# Side-chain swaps in a minibinder against a CBS domain-containing protein

Target, a CBS domain-containing protein from Gammaproteobacteria: MKVEDIMSSNVTCINMDERLITVRALFIKHKFHHLMVVNNNNELVAVISERDYFKATNSNQELPTANDKDLAMLNKRVHQIVSKKLVAIQQLSSFGEAIKIFHDTGVSCLPVINSQNKPVGILTWRDIVKWLYNKVSIPKT

Starting binder, 66 residues: SSYYDEEENRRDMIIFPPMASLLRQYMKENGISTSKVDRIVESGDPDYKKQKRRLAGIVLELFGDQ

This is the structural model for those sequences.
């Protein structure tokens, strides 16, 4: 069984050269919790969570008295704030390899890439629970 | 990691009970002792990131060759 068989394939990407004001708009407009960050060749270079975004931009930019430096942060580009090591997995990797990464690293989600390093999905613990539910719920006849 | 810690722990709190329950169910149906899962649940440790990783170790042991 491979990662692609259990992953969620509906992912949202943003170019690393996009401005943080665009990132803010996407998180406000949608209820997703992460964005795949890609370069101009559509290769995955980072993942931004909503929390990572707020940590980087100071959450009081939505207040009327927000500091001018806080508001200027929204004009910065995505690549200027992403500095964390990327933890990702190949779509053809085994289920066991994915679980080992979750176990060893403690990440809550795992971006999935193809052989050209392009994002094709995301694997979360919700996907693992769904798989496990199906495994124990199917009666043997 | 880069994902925000408080929101992740809250999501892990939602995920942990059904995951533990499903693992116990699978173990019972296959004649496997549930003691490893039971010890995790009975610890009462509120750090769900840690608890999730401990359950991941059990998933790896049971299904790692899948």
């Amino acid at each position: 069984m491979k990662v692609e068989d259990i992953m969620s394939s509906n992912v949202t990407c943003i170019n690393m050269d996009e401005r943080l004001i665009t990132v803010r708009a996407l998180f406000i407009k949608h209820k997703f919790h992460h964005l795949m960050v890609v370069n101009n060749n559509n290769e995955l270079v980072a993942v931004i969570s909503e929390r990572d975004y707020f940590k980087a931009t100071n959450s009081n930019q939505e207040l009327p008295t927000a500091n001018d430096k806080d508001l200027a942060m929204l004009n910065k580009r995505v690549h200027q704030i992403v500095s964390k090591k990327l933890v990702a997995i190949q779509q053809l990797s085994s289920f066991g390899e994915a679980i080992k990464i979750f176990h060893d690293t403690g990440v809550s989600c795992l971006p999935v890439i193809n052989s050209q390093n392009k994002p094709v999905g995301i694997l979360t613990w919700r996907d693992i629970v769904k798989w496990l539910y199906n495994k124990v719920s199917i009666p043997k006849t | 990691s880069s994902y925000y810690d408080e929101e992740e722990n809250r999501r892990d709190m939602i995920i942990f009970p059904p995951m533990a329950s499903l693992l116990r169910q699978y173990m019972k149906e296959n004649g496997i002792s549930t003691s490893k899962v039971d010890r995790i649940v009975e610890s009462g440790d509120p750090d769900y990131k840690k608890q999730k990783r401990r359950l991941a170790g059990i998933v790896l042991e049971l299904f790692g060759d899948q």

The binder's first helix lies against target W125, V129, L132, Y133 and V136, with its N-terminal end near R51. Its third helix meets target I99, H103, G106 and W125. All structures here are computed, and every verdict on binding comes from a predicted interface score, not a measurement.

Each candidate is compared with the baseline, the best design so far. Swaps are always in the binder.

## Y26→W

Y26, in helix 1, rests on target V136. The candidate is level with the baseline by the score. Tryptophan only grazes target K135 and V136, so the larger ring seems to find little extra surface.

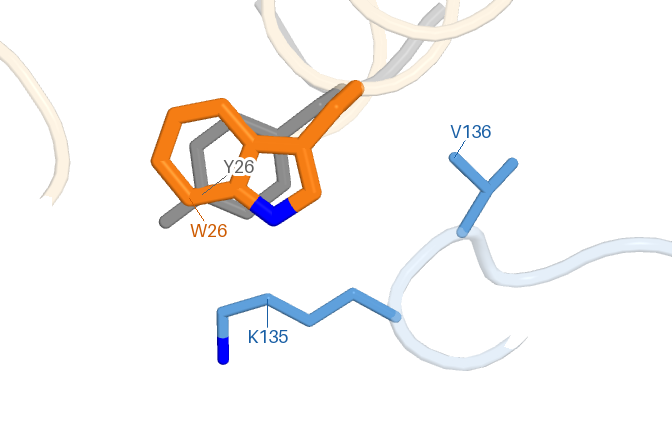
Y26→W beside target K135 and V136, with the old side chain gray, the new one orange and target residues blue. Only one of the repeated predictions is pictured each time, with dashes for its possible hydrogen bonds; the text goes by what most predictions agree on, which may be fewer bonds.

## L22→E/A56→N

L22 (helix 1) lies against target L132 and Y133, and A56 (helix 3) against H103 and W125. By the score, this pair is far inferior. No reliable pose emerges. Both swaps put polar groups against largely nonpolar surfaces, probably a costly burial, though their effects cannot be separated.

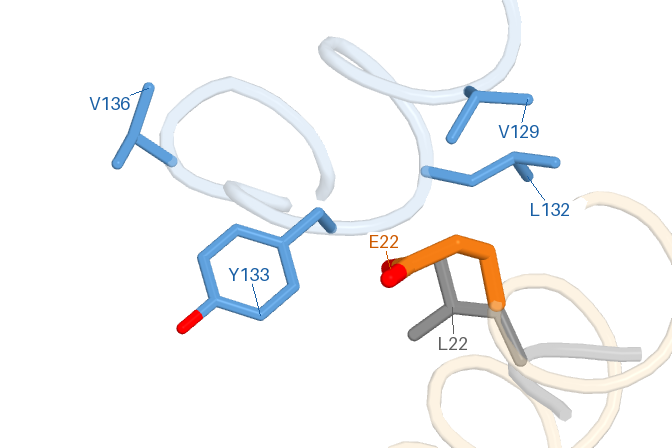
L22→E with target V129, L132, Y133 and V136.

## Y3→F/E29→M/Q66→V

Y3 has no stable contact, E29 brushes target V136, and the terminal Q66 shares a backbone hydrogen bond with target M1. The score is essentially unchanged. M29 settles on V136, V66 leans on M1, and binder E8 and R11 form salt bridges with target R51 and E50, all without net benefit.

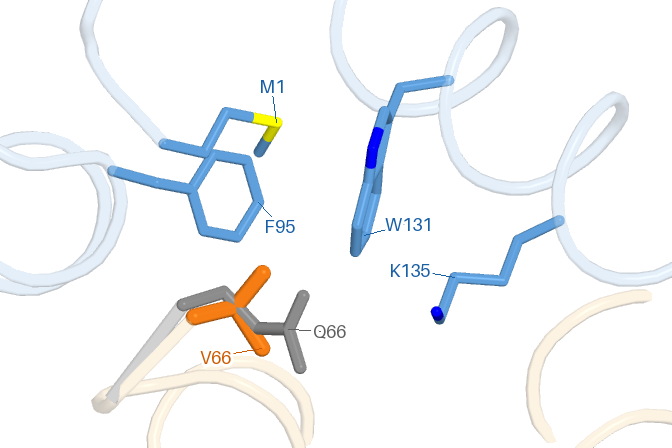
Q66→V with target M1, F95, W131 and K135.

## L22→K/G57→V

L22 covers target L132 and Y133, while G57 in helix 3 just reaches H103. This candidate is inferior by the score. K22 keeps Y133 but loses L132, and binder R53 lets go of target D104 and G106. Charge on a hydrophobic patch is a plausible cause, but V57 may contribute.

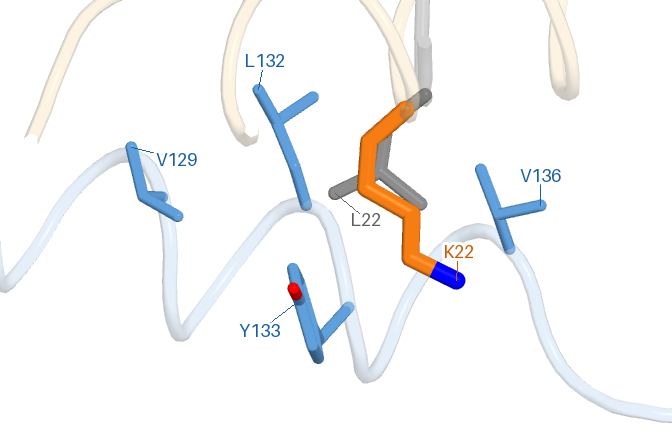
L22→K with target V129, L132, Y133 and V136.

## L23→Y

L23, in helix 1, sits against target L132. The single swap proves far inferior by the score, and the complex has no dependable pose. A bulky ring with a polar hydroxyl probably cannot fit the space that leucine fills.

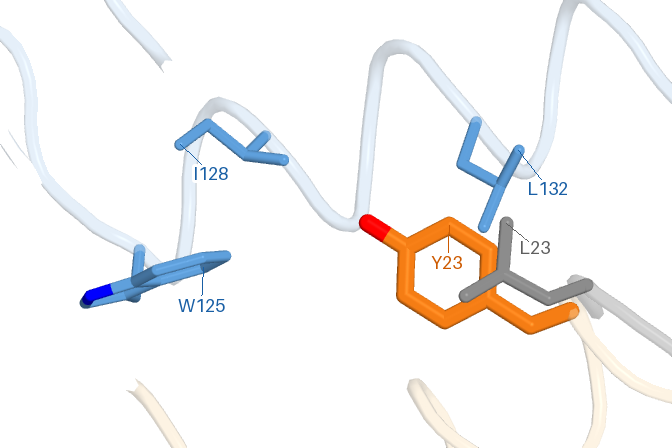
L23→Y with target W125, I128 and L132.

## G57→N

G57 has only a glancing contact with target H103. The score does not separate candidate from baseline. N57 is equally marginal, while binder R53 trades D104 and G106 for packing on target H103. That same loss accompanied L22→K/G57→V, so it seems insufficient to explain the drop there.

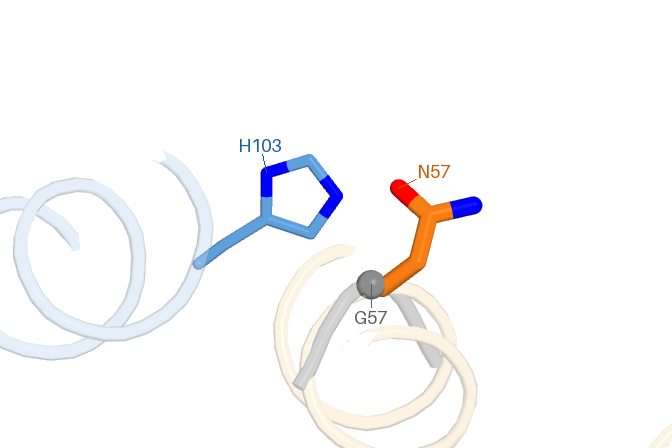
G57→N beside target H103.

## R11→M/A56→L/L60→Q

R11 has no lasting partner. In helix 3, A56 touches target H103 and W125, and L60 covers G96, I99 and K100. The result is inferior by the score. M11 skims target R126 and L56 adds I99 and F102, but Q60 makes only faint contact, and binder K49 and R53 leave G106. Crowding at 56 or lost hydrophobic cover at 60 could be responsible.

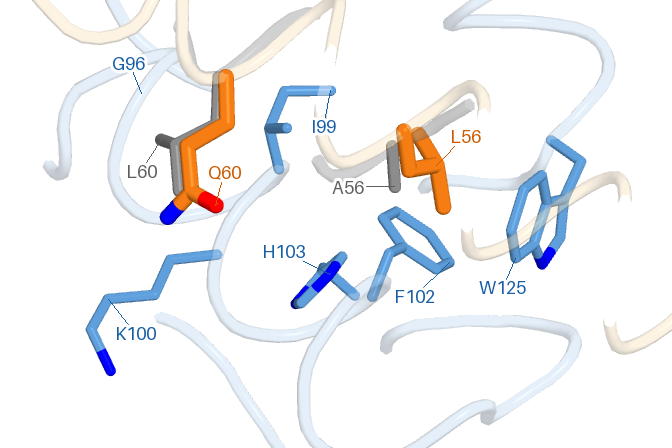
A56→L/L60→Q with target G96, I99, K100, F102, H103 and W125.

## L23→V/E29→M/V59→N

L23 contacts target L132, E29 grazes V136, and V59 in helix 3 meets F95 and I99. The score puts this candidate far below the baseline, with no trustworthy pose. Since E29→M was tolerated earlier, suspicion falls on the shorter side chain at 23 and the polar amide at 59.

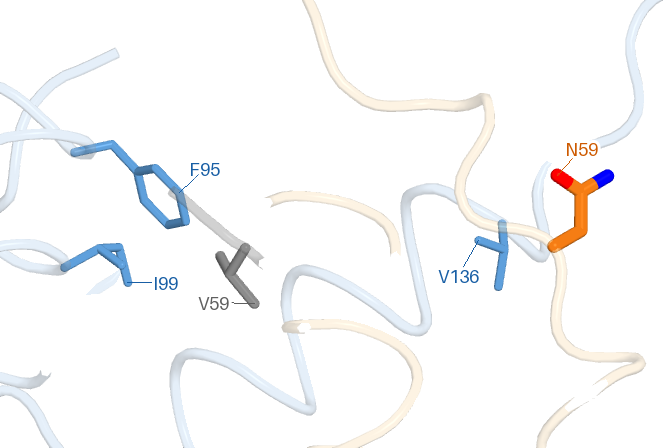
V59→N laid onto the earlier design's pose, with target F95, I99 and V136.

## E8→Q/F63→A

E8 lightly touches target S108. F63, in the C-terminal loop, nestles among F95, W131, L132 and K135. The candidate ties by the score. A63 retains just a trace of contact with W131, while binder V59 moves from F95 to W131, perhaps compensating. Despite its many neighbours, the ring appears dispensable here.

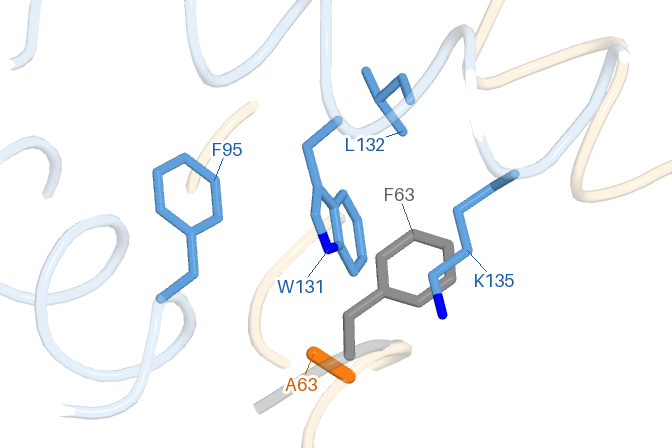
F63→A with target F95, W131, L132 and K135.

## E7→P/K52→R/F63→Y

E7 makes no steady contact, K52 in helix 3 lies on target W125, and F63 occupies its patch around W131. Together the swaps are far inferior by the score. The pose shifts: R52 adds a hydrogen bond to the target G106 backbone, while Y63 keeps only W131 and L132. Proline may disrupt helix 1, or the new hydroxyl may fit poorly.

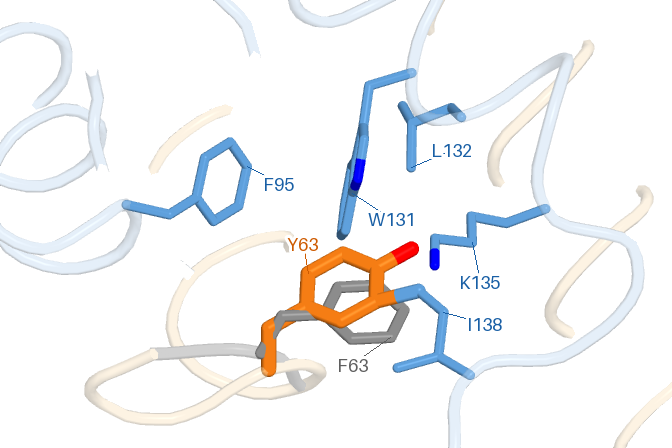
F63→Y with target F95, W131, L132, K135 and I138.

## N9→H

N9, in helix 1, has no persistent target contact. Histidine is superior by the score, and this candidate becomes the baseline. H9 has no partner either, but binder I15 and P18 now reach target V129, and E8 pairs with R51. The effect seems indirect, and contacts do not fully explain it: Y26→W produced two of these without improving.

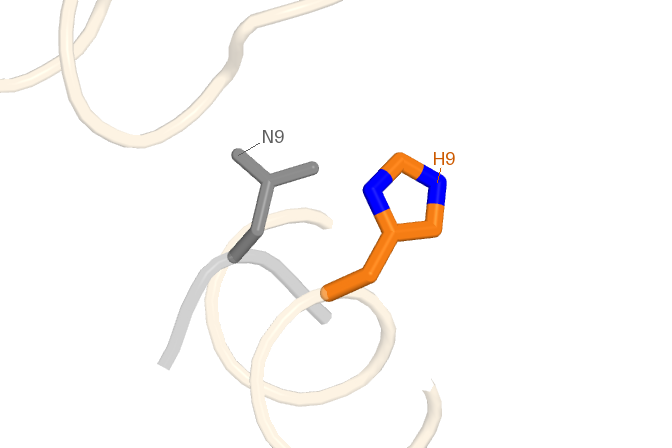
N9→H, with no target residue close enough to draw.

## E29→A

E29 sits at the fringe of target V136. Trimming it leaves the score about where it was. A29 has no stable contact, which suggests that this position contributes little.

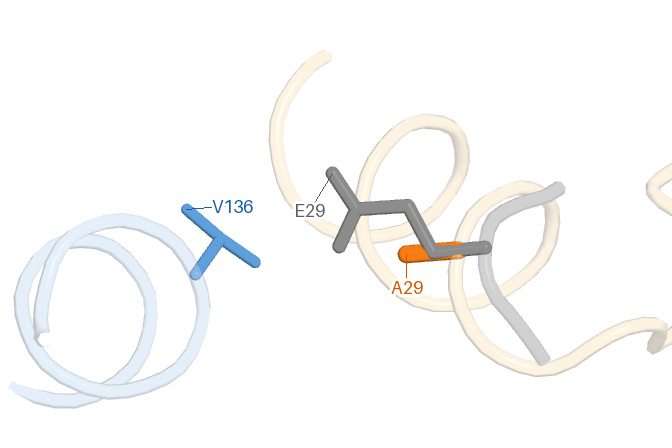
E29→A near target V136.

## Y4→F/M19→K/V59→F

In this baseline, Y4 touches target E50, R51 and F54, M19 touches W125 and V129, and V59 touches F95, I99 and L132. The candidate is comparable by the score. In a shifted pose, F4 keeps only E50 and F59 meets W125, I128 and L132. K19 retains both partners, presumably through its hydrocarbon stem. Gains and losses may cancel.

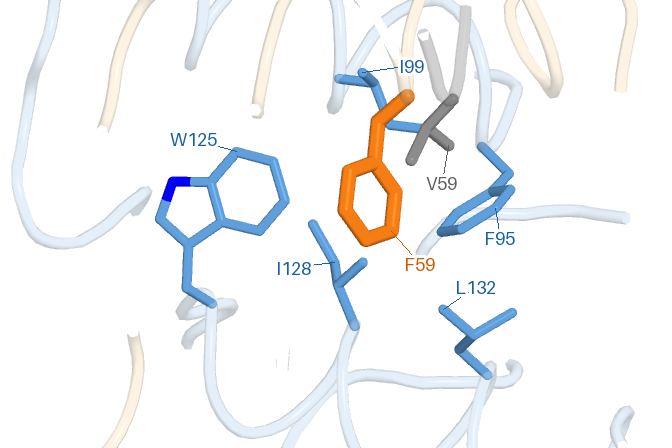
V59→F with target F95, I99, W125, I128 and L132.

## E7→L/P18→A

Both positions are in helix 1, where E7 lacks a partner and P18 rests on target V129. The score finds the pair superior, and both swaps enter the baseline. L7 stays off the target, A18 keeps V129, and binder L22 now reaches V129 too. Removing a proline may regularize the helix, although neither swap is tested alone.

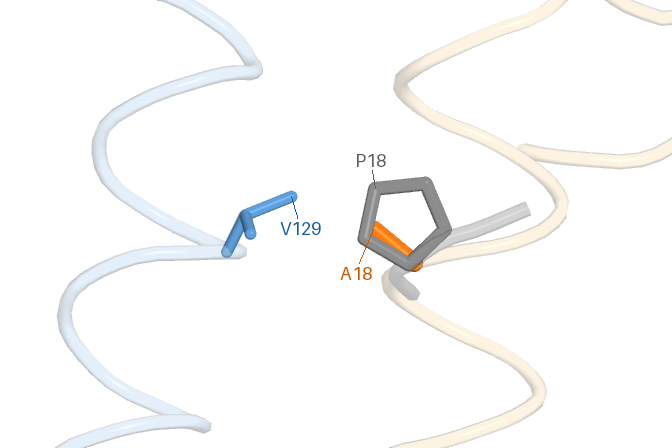
P18→A beside target V129.

## E29→Q

E29 now forms a salt bridge with target K140. The neutral amide is on a par by the score. Q29 loses the bridge and merely brushes V136, so this peripheral charge pair appears to be worth little.

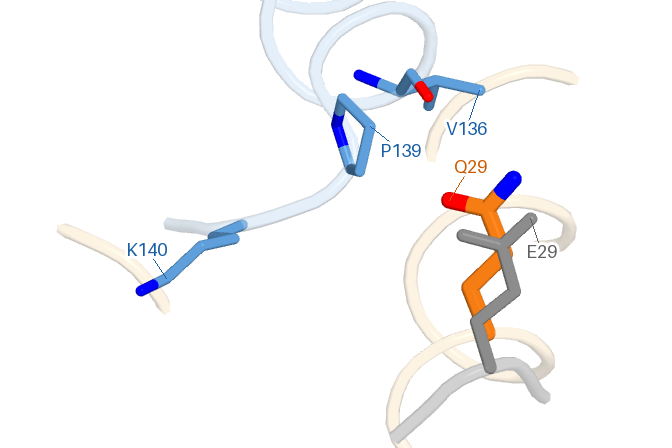
E29→Q with target V136, P139 and K140.

## Y4→K/R53→Y

Y4 contacts target E50, R51, F54 and P64. R53, in helix 3, hydrogen-bonds to the backbone of H103 and D104 and leans on G106 and W125. This combination comes out far inferior by the score. K4 disengages, possibly repelled by R51. Y53 keeps its packing but exchanges those hydrogen bonds for one to the G106 backbone. Either loss could matter.

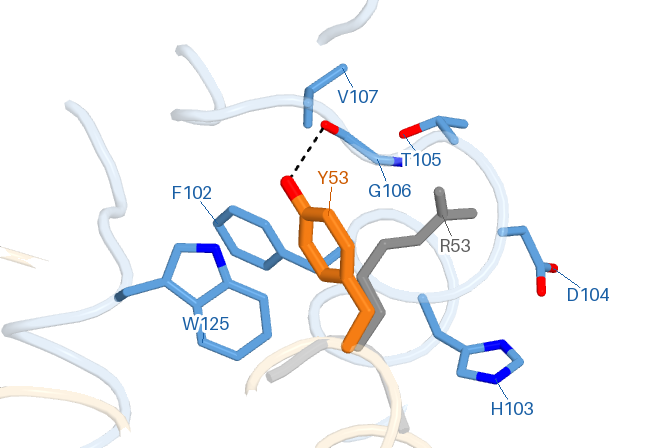
R53→Y with target F102, H103, D104, T105, G106, V107 and W125.

## Y4→L/P17→E/Q66→I

Y4 spans target E50, R51, F54 and P64, P17 in helix 1 has no steady contact, and Q66 now hydrogen-bonds to target G96 and K135. The candidate is superior by the score, and all three swaps are kept. L4 touches only F54, I66 rests on G96, and E17 stays clear of the target. The sparser contacts do not explain the gain. Losing another helical proline may help, but no swap is isolated.

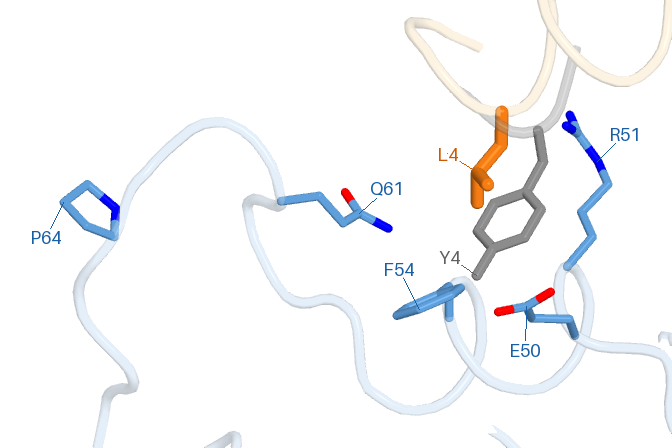
Y4→L with target E50, R51, F54, Q61 and P64.

## The final design

The best design carries Y4→L/E7→L/N9→H/P17→E/P18→A/Q66→I. It is far superior to the start by the score, and its interface is confidently predicted.

Final sequence: SSYLDELEHRRDMIIFEAMASLLRQYMKENGISTSKVDRIVESGDPDYKKQKRRLAGIVLELFGDI

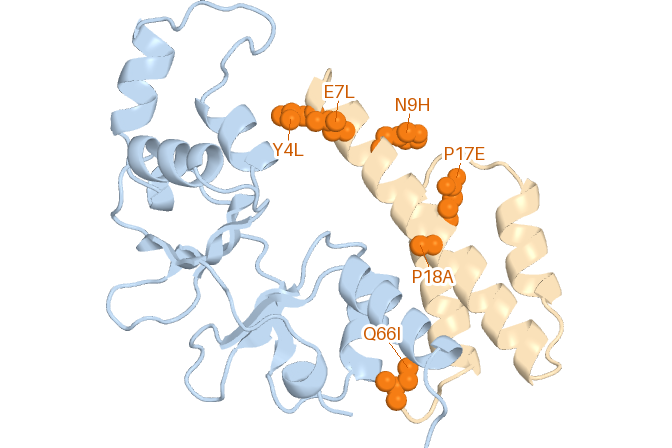
The whole final complex, with the target pale blue, the binder pale orange and side chains that differ from the start as orange spheres.

## What this target wants

The predictions favor hydrophobic cover over target W125, V129, L132 and Y133, supplied by binder I15, A18, M19, L22 and L23. Leucine at 23 has the clearest support, since tyrosine alone is enough to lose the pose. Both candidates with a charge at 22 fall behind, whereas lysine at 19 is tolerated in combination.

On helix 3, the favored pattern is a small A56 against target H103 and W125, nonpolar V59 and L60 around I99, and R53 hydrogen-bonding to the H103 and D104 backbone. Polar side chains at 56, 59 and 60 appear only in inferior candidates, though always alongside other swaps.

Near target F54 and R51, the predictions favor a hydrophobic residue at 4 over lysine, with acidic D5 and E8 pairing with R51 in the final model. Positions 26, 29 and 57 tolerate some variation, and 63 accepts alanine. Finally, they favor avoiding proline in helix 1: candidates that remove one improve, and the one that adds one drops sharply, which suggests that helix shape matters alongside direct contact.